Student: The target is a histidine triad (HIT) family protein from Actinomycetota: MDNDCPFCAIIEGTAPALIVAETADTVAFLDRRPVFKGHTLVVPREHVVTLPELPERLLAPYFASVQGITRAITAGLGAQGTFVAVNNVVSQSVAHLHTHVVPRTKGDGLRGFFWPRTKYADGEAEQYAERIHAAL

The starting nanobody, numbered sequentially along its chain, is: QVQLVESGGGMVQPGGSLRLSCAASGFSMKYYPMSWVRRAPGKGPEWVSTITRNGIKTDYADSVKGRFTISRDNAKNTLYLQMNSLKPEDTALYYCAKVSYGSPDELDYWGQGTQVTVSS

Computed backbone of the complex, before any changes:
Amino acid sequence: MDNDCPFCAIIEGTAPALIVAETADTVAFLDRRPVFKGHTLVVPREHVVTLPELPERLLAPYFASVQGITRAITAGLGAQGTFVAVNNVVSQSVAHLHTHVVPRTKGDGLRGFFWPRTKYADGEAEQYAERIHAAL
Amino acid sequence: QVQLVESGGGMVQPGGSLRLSCAASGFSMKYYPMSWVRRAPGKGPEWVSTITRNGIKTDYADSVKGRFTISRDNAKNTLYLQMNSLKPEDTALYYCAKVSYGSPDELDYWGQGTQVTVSS
Repeated sequence: MDNDCPFCAIIEGTAPALIVAETADTVAFLDRRPVFKGHTLVVPREHVVTLPELPERLLAPYFASVQGITRAITAGLGAQGTFVAVNNVVSQSVAHLHTHVVPRTKGDGLRGFFWPRTKYADGEAEQYAERIHAAL
Repeated sequence: QVQLVESGGGMVQPGGSLRLSCAASGFSMKYYPMSWVRRAPGKGPEWVSTITRNGIKTDYADSVKGRFTISRDNAKNTLYLQMNSLKPEDTALYYCAKVSYGSPDELDYWGQGTQVTVSS
């Protein structure tokens, strides 16, 4: 456990949190500054910083918990869907792996989220595909 | 409305025991670490003990270690302090307190307190 990590403090129970669910491997709790009400964070109990670093043994229990939260948000809050995301390094405000599960409804105004688009030059897309594949 | 109601205080001889209770209403205790704090006559507040949200870890002031035991029952929304081997120095008004959701280093609600008096 990392005493400097706010999520480790929540996991240990030394910090207050609106706990939604707990399993042997995960804790799920409300985000204090939600994008929309019901915005939930799912974290591993083990202090793992990013998704690439998540041990293989934790993949299934971690994403089972994420799936369970998406179901609970739809059923319990009446959301029409969910936005599910992980920030790795860039835009990651707490260096402890957390999956955002955000309730969505049509017209809820998530339009402030902007993704600039780019284009590939001739042959460039194949080069990117080959480079990613080679690094697997 | 958040309320904390302490009970179980009283007069006891040195070496005696008391069990304090704190009933919480207006919030669910299971989300918060909880503390006991006491105030002796003419003195400021003194932290006594803290218990984690889930009850797994406890901590105590040196003056009460080995004599006092903090516990909680989240299903009953209640906090407890078992006080054994009481000393005249333990005479105080005892409060339970909730840790702030927004500022975890701060306590944000107190009860009216329950008086403990240890004298021969």

Tutor: Every structure here, and every gain, loss or tie in binding, is computed rather than measured.

Student: Does the Y31M variant, in CDR1, enhance binding to the target?

Tutor: No, it is predicted to reduce binding. The binder's Tyr31 lies against target Ala17, Leu18 and Ile19, sharing a backbone hydrogen bond with Ala17. The methionine variant cannot be placed reliably, so it is only an inference that this nonpolar patch prefers a broad ring to a flexible chain.

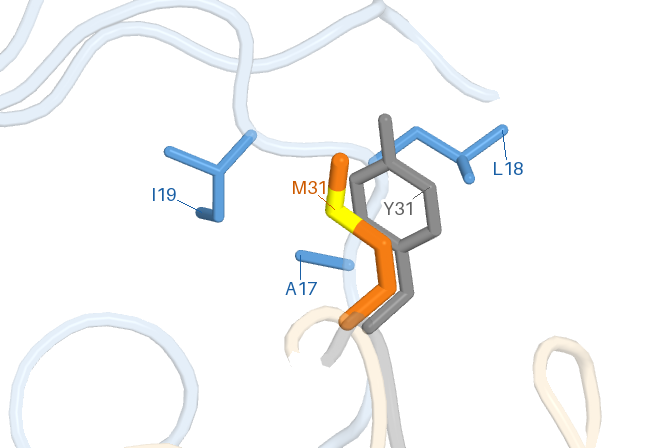
Y31M beside target Ala17, Leu18 and Ile19, with the old side chain gray, the new one orange and target residues blue. These views use one predicted model apiece and draw its polar contacts as dashes; a bond that most other predictions lack is treated as absent in the text.

Student: Would R53Q in CDR2, together with Y101I in CDR3, hurt the binder's grip?

Tutor: Yes, the pair is expected to weaken it. The binder's Arg53 hydrogen-bonds to the backbone of target Ile10, while its Tyr101 rests on target Leu18 and Arg32. Glutamine shortens one side chain and isoleucine removes the other's ring, but the variant's position is uncertain and neither can be blamed alone.

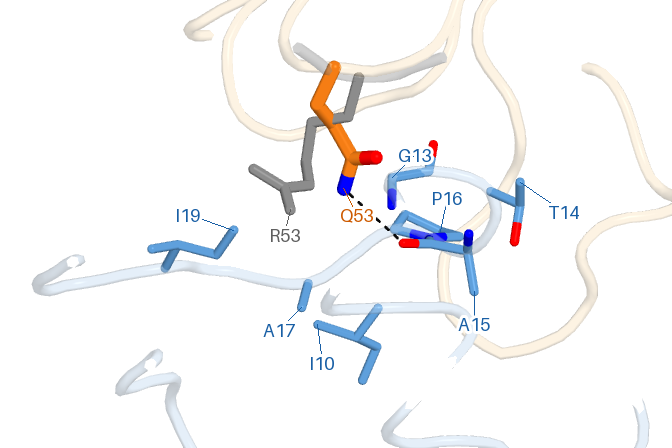
R53Q near target Ile10, Gly13 and Ile19.

Student: Is binding preserved, improved, or reduced following P33K in CDR1?

Tutor: Reduced, in the prediction. The binder's Pro33 nestles against target Thr14, Ala15 and Pro16. No dependable arrangement emerges with lysine, whose long, charged chain may fit poorly in place of a compact ring.

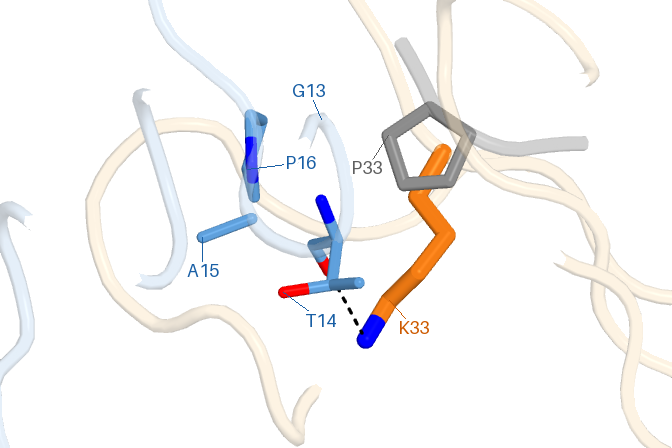
P33K beside target Thr14, Ala15 and Pro16.

Student: Does the Y101W variant enhance binding?

Tutor: Yes, it enhances predicted binding and becomes the running best. Tryptophan keeps tyrosine's contacts with target Leu18 and Arg32, and its backbone gains a hydrogen bond to Arg32. The larger ring plausibly offers more surface to the leucine and to the arginine's long side chain.

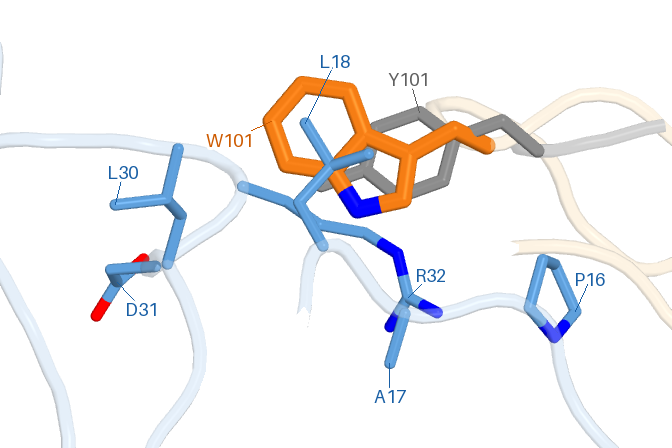
Y101W among target Pro16, Leu18, Leu30 and Arg32.

Student: Would Y31F, combined with T52E in CDR2, hurt the grip?

Tutor: Yes, modelled binding weakens. Phe31 keeps the backbone bond to target Ala17 and adds contact with Ile19, and Glu52 reaches target Thr14 as well as Gly13, but the binder's Arg53 loses contact with target Pro16. The missing hydroxyl or the new negative charge could be responsible.

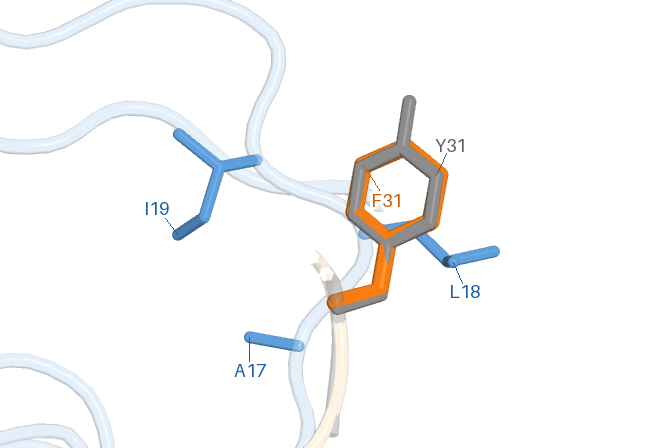
Y31F beside target Ala17, Leu18 and Ile19.

Student: Is binding preserved, improved, or reduced following Y31H with W101Y?

Tutor: Greatly reduced, by prediction, with no trustworthy placement. The pair puts a smaller, more polar ring where the binder meets target Ala17 and Leu18, and undoes the favorable tryptophan substitution. Histidine's own share is not isolated.

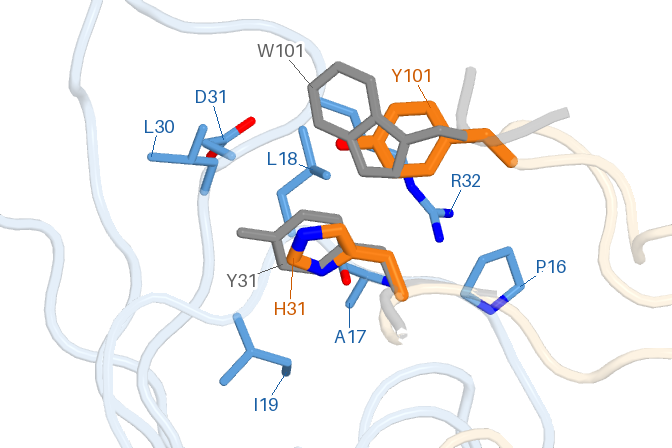
Y31H and W101Y near target Ala17, Leu18, Ile19 and Arg32.

Student: Does V99E, in CDR3, enhance binding?

Tutor: No, it reduces computed binding. Glutamate still touches target Pro16, as valine does, but the binder's Arg53 and Pro104 both lose contact with that proline. A charge probably sits badly in the cluster around this nonpolar ring.

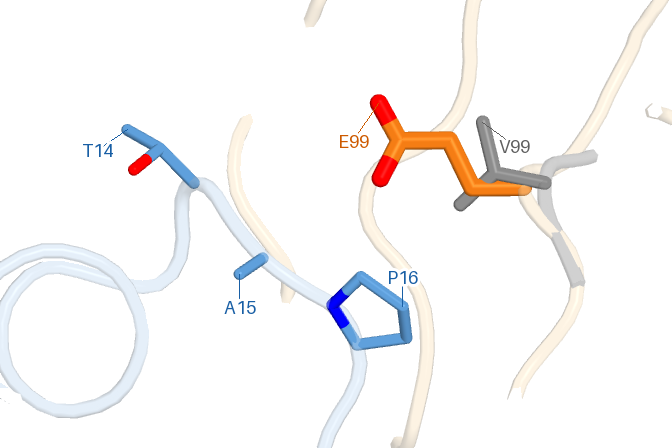
V99E near target Thr14, Ala15 and Pro16.

Student: Would the P33T variant hurt the grip?

Tutor: Yes, it is predicted to weaken it severely, leaving the new contacts uncertain. Threonine is small and uncharged, so bulk and charge cannot explain both losses at this position. Proline may match target Thr14 through Pro16 in shape, or hold CDR1 in a suitable conformation.

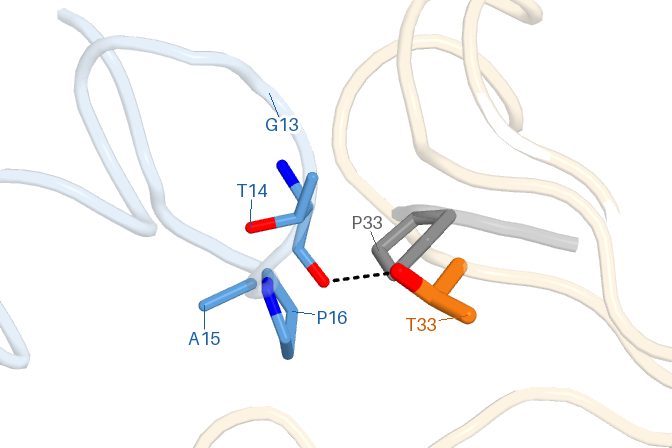
P33T beside target Gly13 through Pro16.

Student: Is binding preserved, improved, or reduced following P33F with R53Y?

Tutor: Sharply reduced in the model, which finds no convincing fit. Bulky rings replace both the proline lying along the target loop and the arginine that bonds to target Ile10. Crowding or the loss of that bond could contribute.

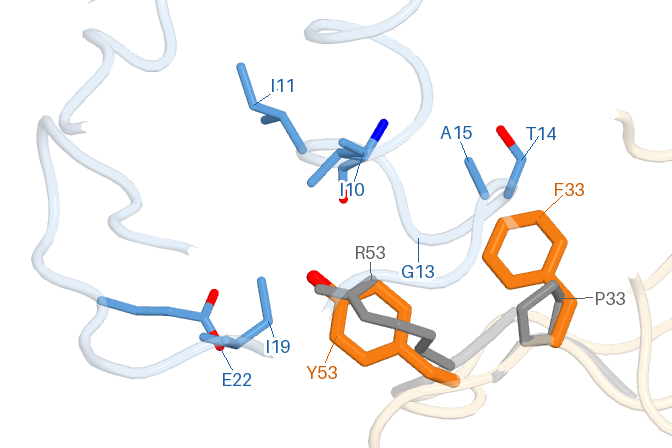
P33F and R53Y laid onto the earlier design's pose, near target Ile10, Gly13, Thr14 and Ile19.

Student: Does Y32L, in CDR1, enhance binding?

Tutor: No, predicted binding falls steeply. The binder's Tyr32 leans on target Pro16, and aromatic faces generally pair well with proline rings. Leucine is nonpolar but lacks that flat face, a possible explanation, though its own contacts remain unresolved.

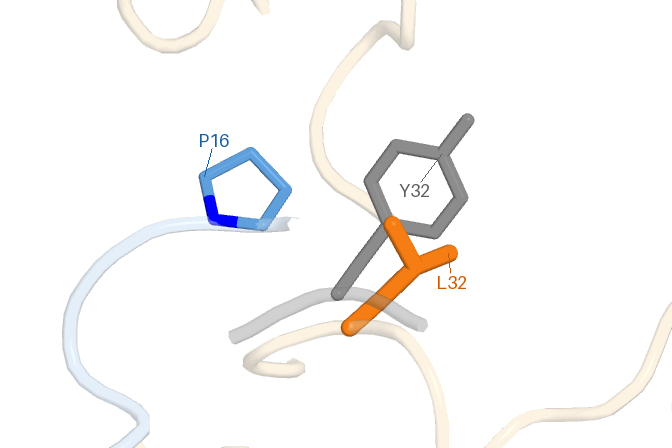
Y32L beside target Pro16.

Student: Would the T52G variant hurt the grip?

Tutor: No, it is expected to improve it, and it joins Trp101 in the running best. Threonine presses against target Gly13, whereas glycine only grazes it, and the binder's Lys57 now meets target Thr14. Removing the side chain may let CDR2 settle more comfortably against the target loop.

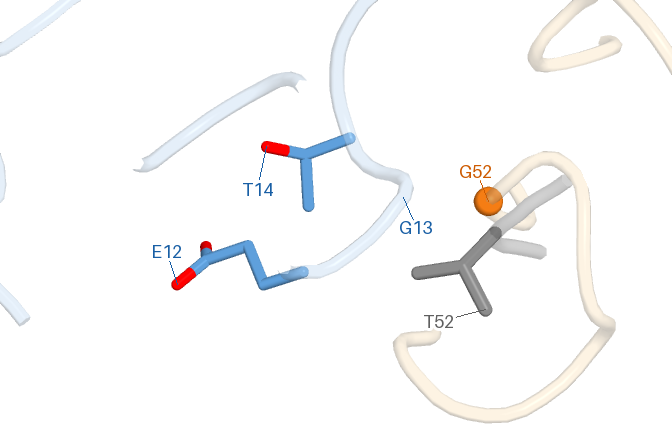
T52G near target Glu12, Gly13 and Thr14.

Student: Is binding preserved, improved, or reduced following G102Q with S103N in CDR3?

Tutor: Improved, according to the prediction, so both enter the running best. Position 102 just brushes target Arg32 before and after, and position 103 has no lasting contact in either form. The contacts do not explain the gain, and neither substitution can take sole credit.

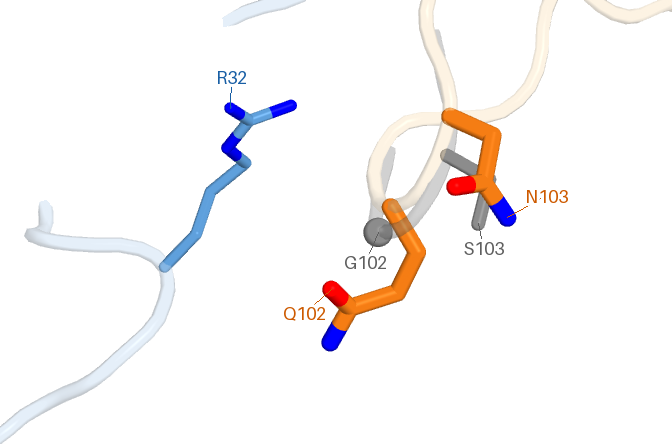
G102Q and S103N with target Arg32.

Student: Does D105G, also in CDR3, enhance binding?

Tutor: No, predicted binding is essentially unaltered, and the running best keeps Asp105. Neither aspartate nor glycine consistently reaches the target, which fits the charge mattering little here.

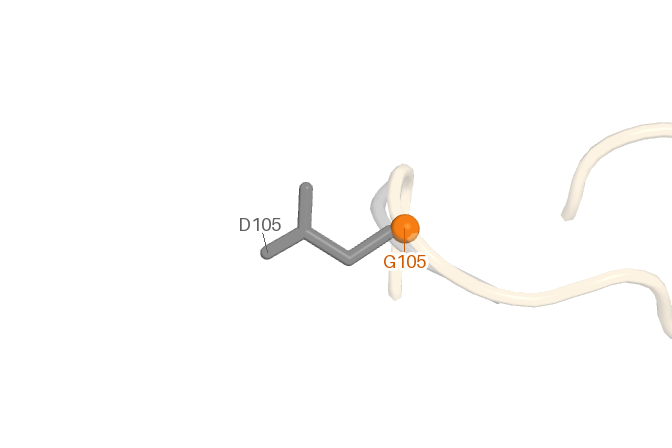
D105G, with no target residue close enough to be drawn.

Student: Would the R53M variant hurt the grip?

Tutor: Yes, it weakens computed binding. Methionine keeps the backbone-to-backbone bond with target Gly13 and touches Ala15 and Pro16, but gives up the Ile19 contact and the hydrogen bond to Ile10. Its side chain cannot donate that bond, and the new contacts apparently do not compensate.

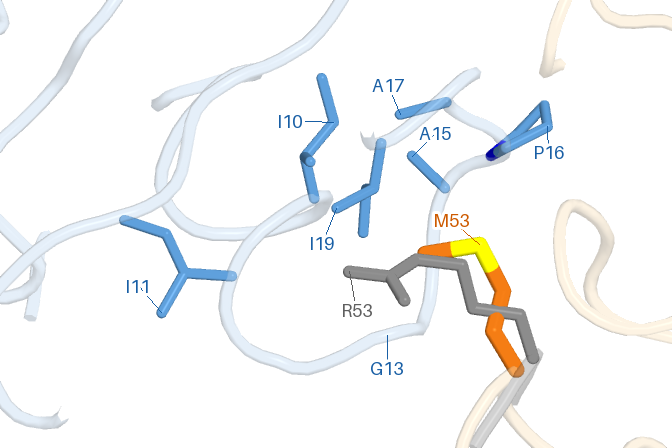
R53M among target Ile10, Gly13, Ala15, Pro16 and Ile19.

Student: Is binding preserved, improved, or reduced following R53K?

Tutor: Greatly reduced, in the prediction. Yet lysine keeps the positive charge, the bonds to target Ile10 and Gly13 and the contact with Ile19, and even adds a bond to the backbone of Ala15. The contacts do not account for this loss. Arginine's flat guanidinium group may fit in a way that lysine's amine cannot.

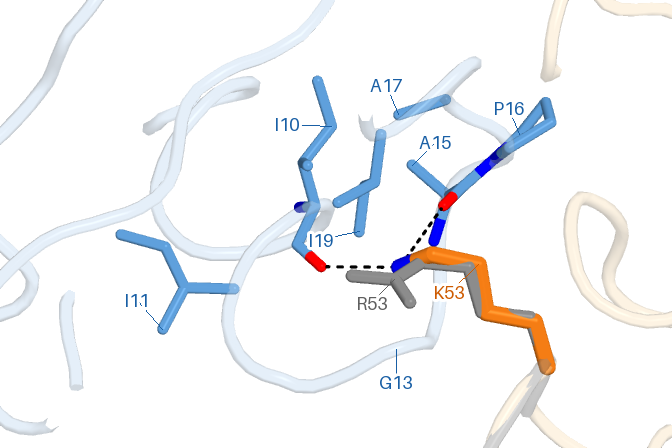
R53K among target Ile10, Gly13, Ala15 and Ile19.

Student: Does K57H, in CDR2, enhance binding?

Tutor: No, modelled binding holds about steady, so Lys57 stays. Both side chains rest against target Thr14, suggesting that this contact does not depend on lysine's particular shape or charge.

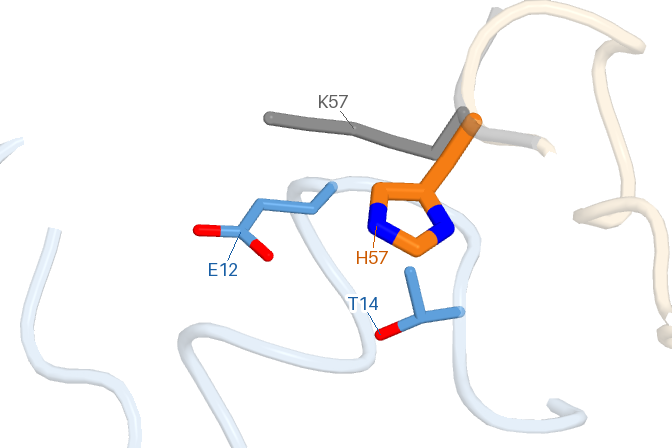
K57H near target Glu12 and Thr14.

Student: Would the R53N variant hurt the grip?

Tutor: Yes, a large loss is predicted. Asparagine retains the contact and backbone bond with target Gly13 but loses both Ile10 and Ile19. It can donate hydrogen bonds, but is probably too short to reach arginine's partners.

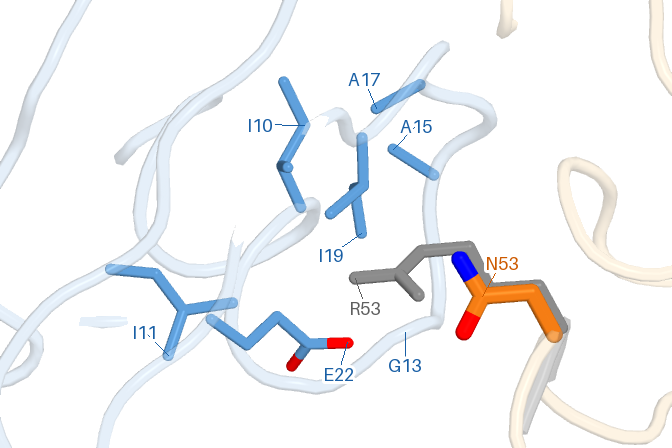
R53N near target Ile10, Gly13 and Ile19.

Student: Which design ranks best overall?

Tutor: The one carrying T52G, Y101W, G102Q and S103N: QVQLVESGGGMVQPGGSLRLSCAASGFSMKYYPMSWVRRAPGKGPEWVSTIGRNGIKTDYADSVKGRFTISRDNAKNTLYLQMNSLKPEDTALYYCAKVSWQNPDELDYWGQGTQVTVSS

It is predicted to bind far better than the starting nanobody, with moderate confidence in the modelled interface.

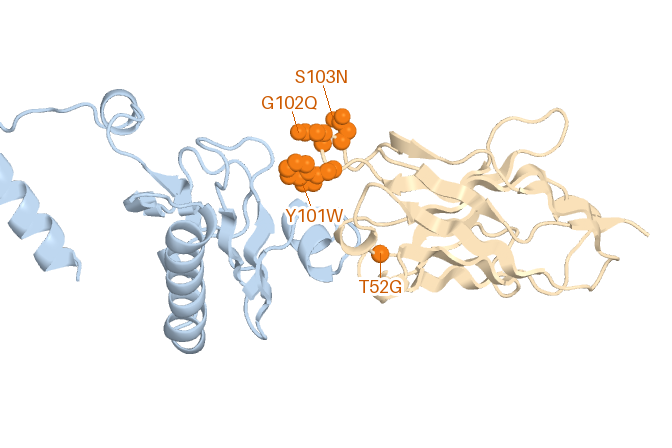
The whole final complex, with the target pale blue, the binder pale orange and the side chains that differ from the start as orange spheres.

Student: What does this target want from a binder?

Tutor: The predictions favor a close fit along the target loop from Gly13 to Ile19. Target Pro16 is central, surrounded by the binder's Tyr32, Pro33, Val99, Trp101 and Pro104. There they favor an aromatic ring at 32, proline at 33, a nonpolar side chain at 99 and tryptophan at 101, which also covers target Leu18 and Arg32.

Hydrogen bonds to the target's backbone flank that cluster. The binder's Tyr31 pairs its backbone with target Ala17, and its Arg53 bonds to target Ile10 and Gly13. Every variant that alters either residue ranks lower. Glycine is favored at binder position 52, as is the pair Gln102 and Asn103, while positions 57 and 105 tolerate the substitutions tried.

The predictions argue against putting a charge at binder position 33 or 99, trading the rings at 31 through 33 for open chains, or replacing Arg53, even with lysine. They also caution against judging by contacts alone, since a variant can gain a hydrogen bond and still rank far lower.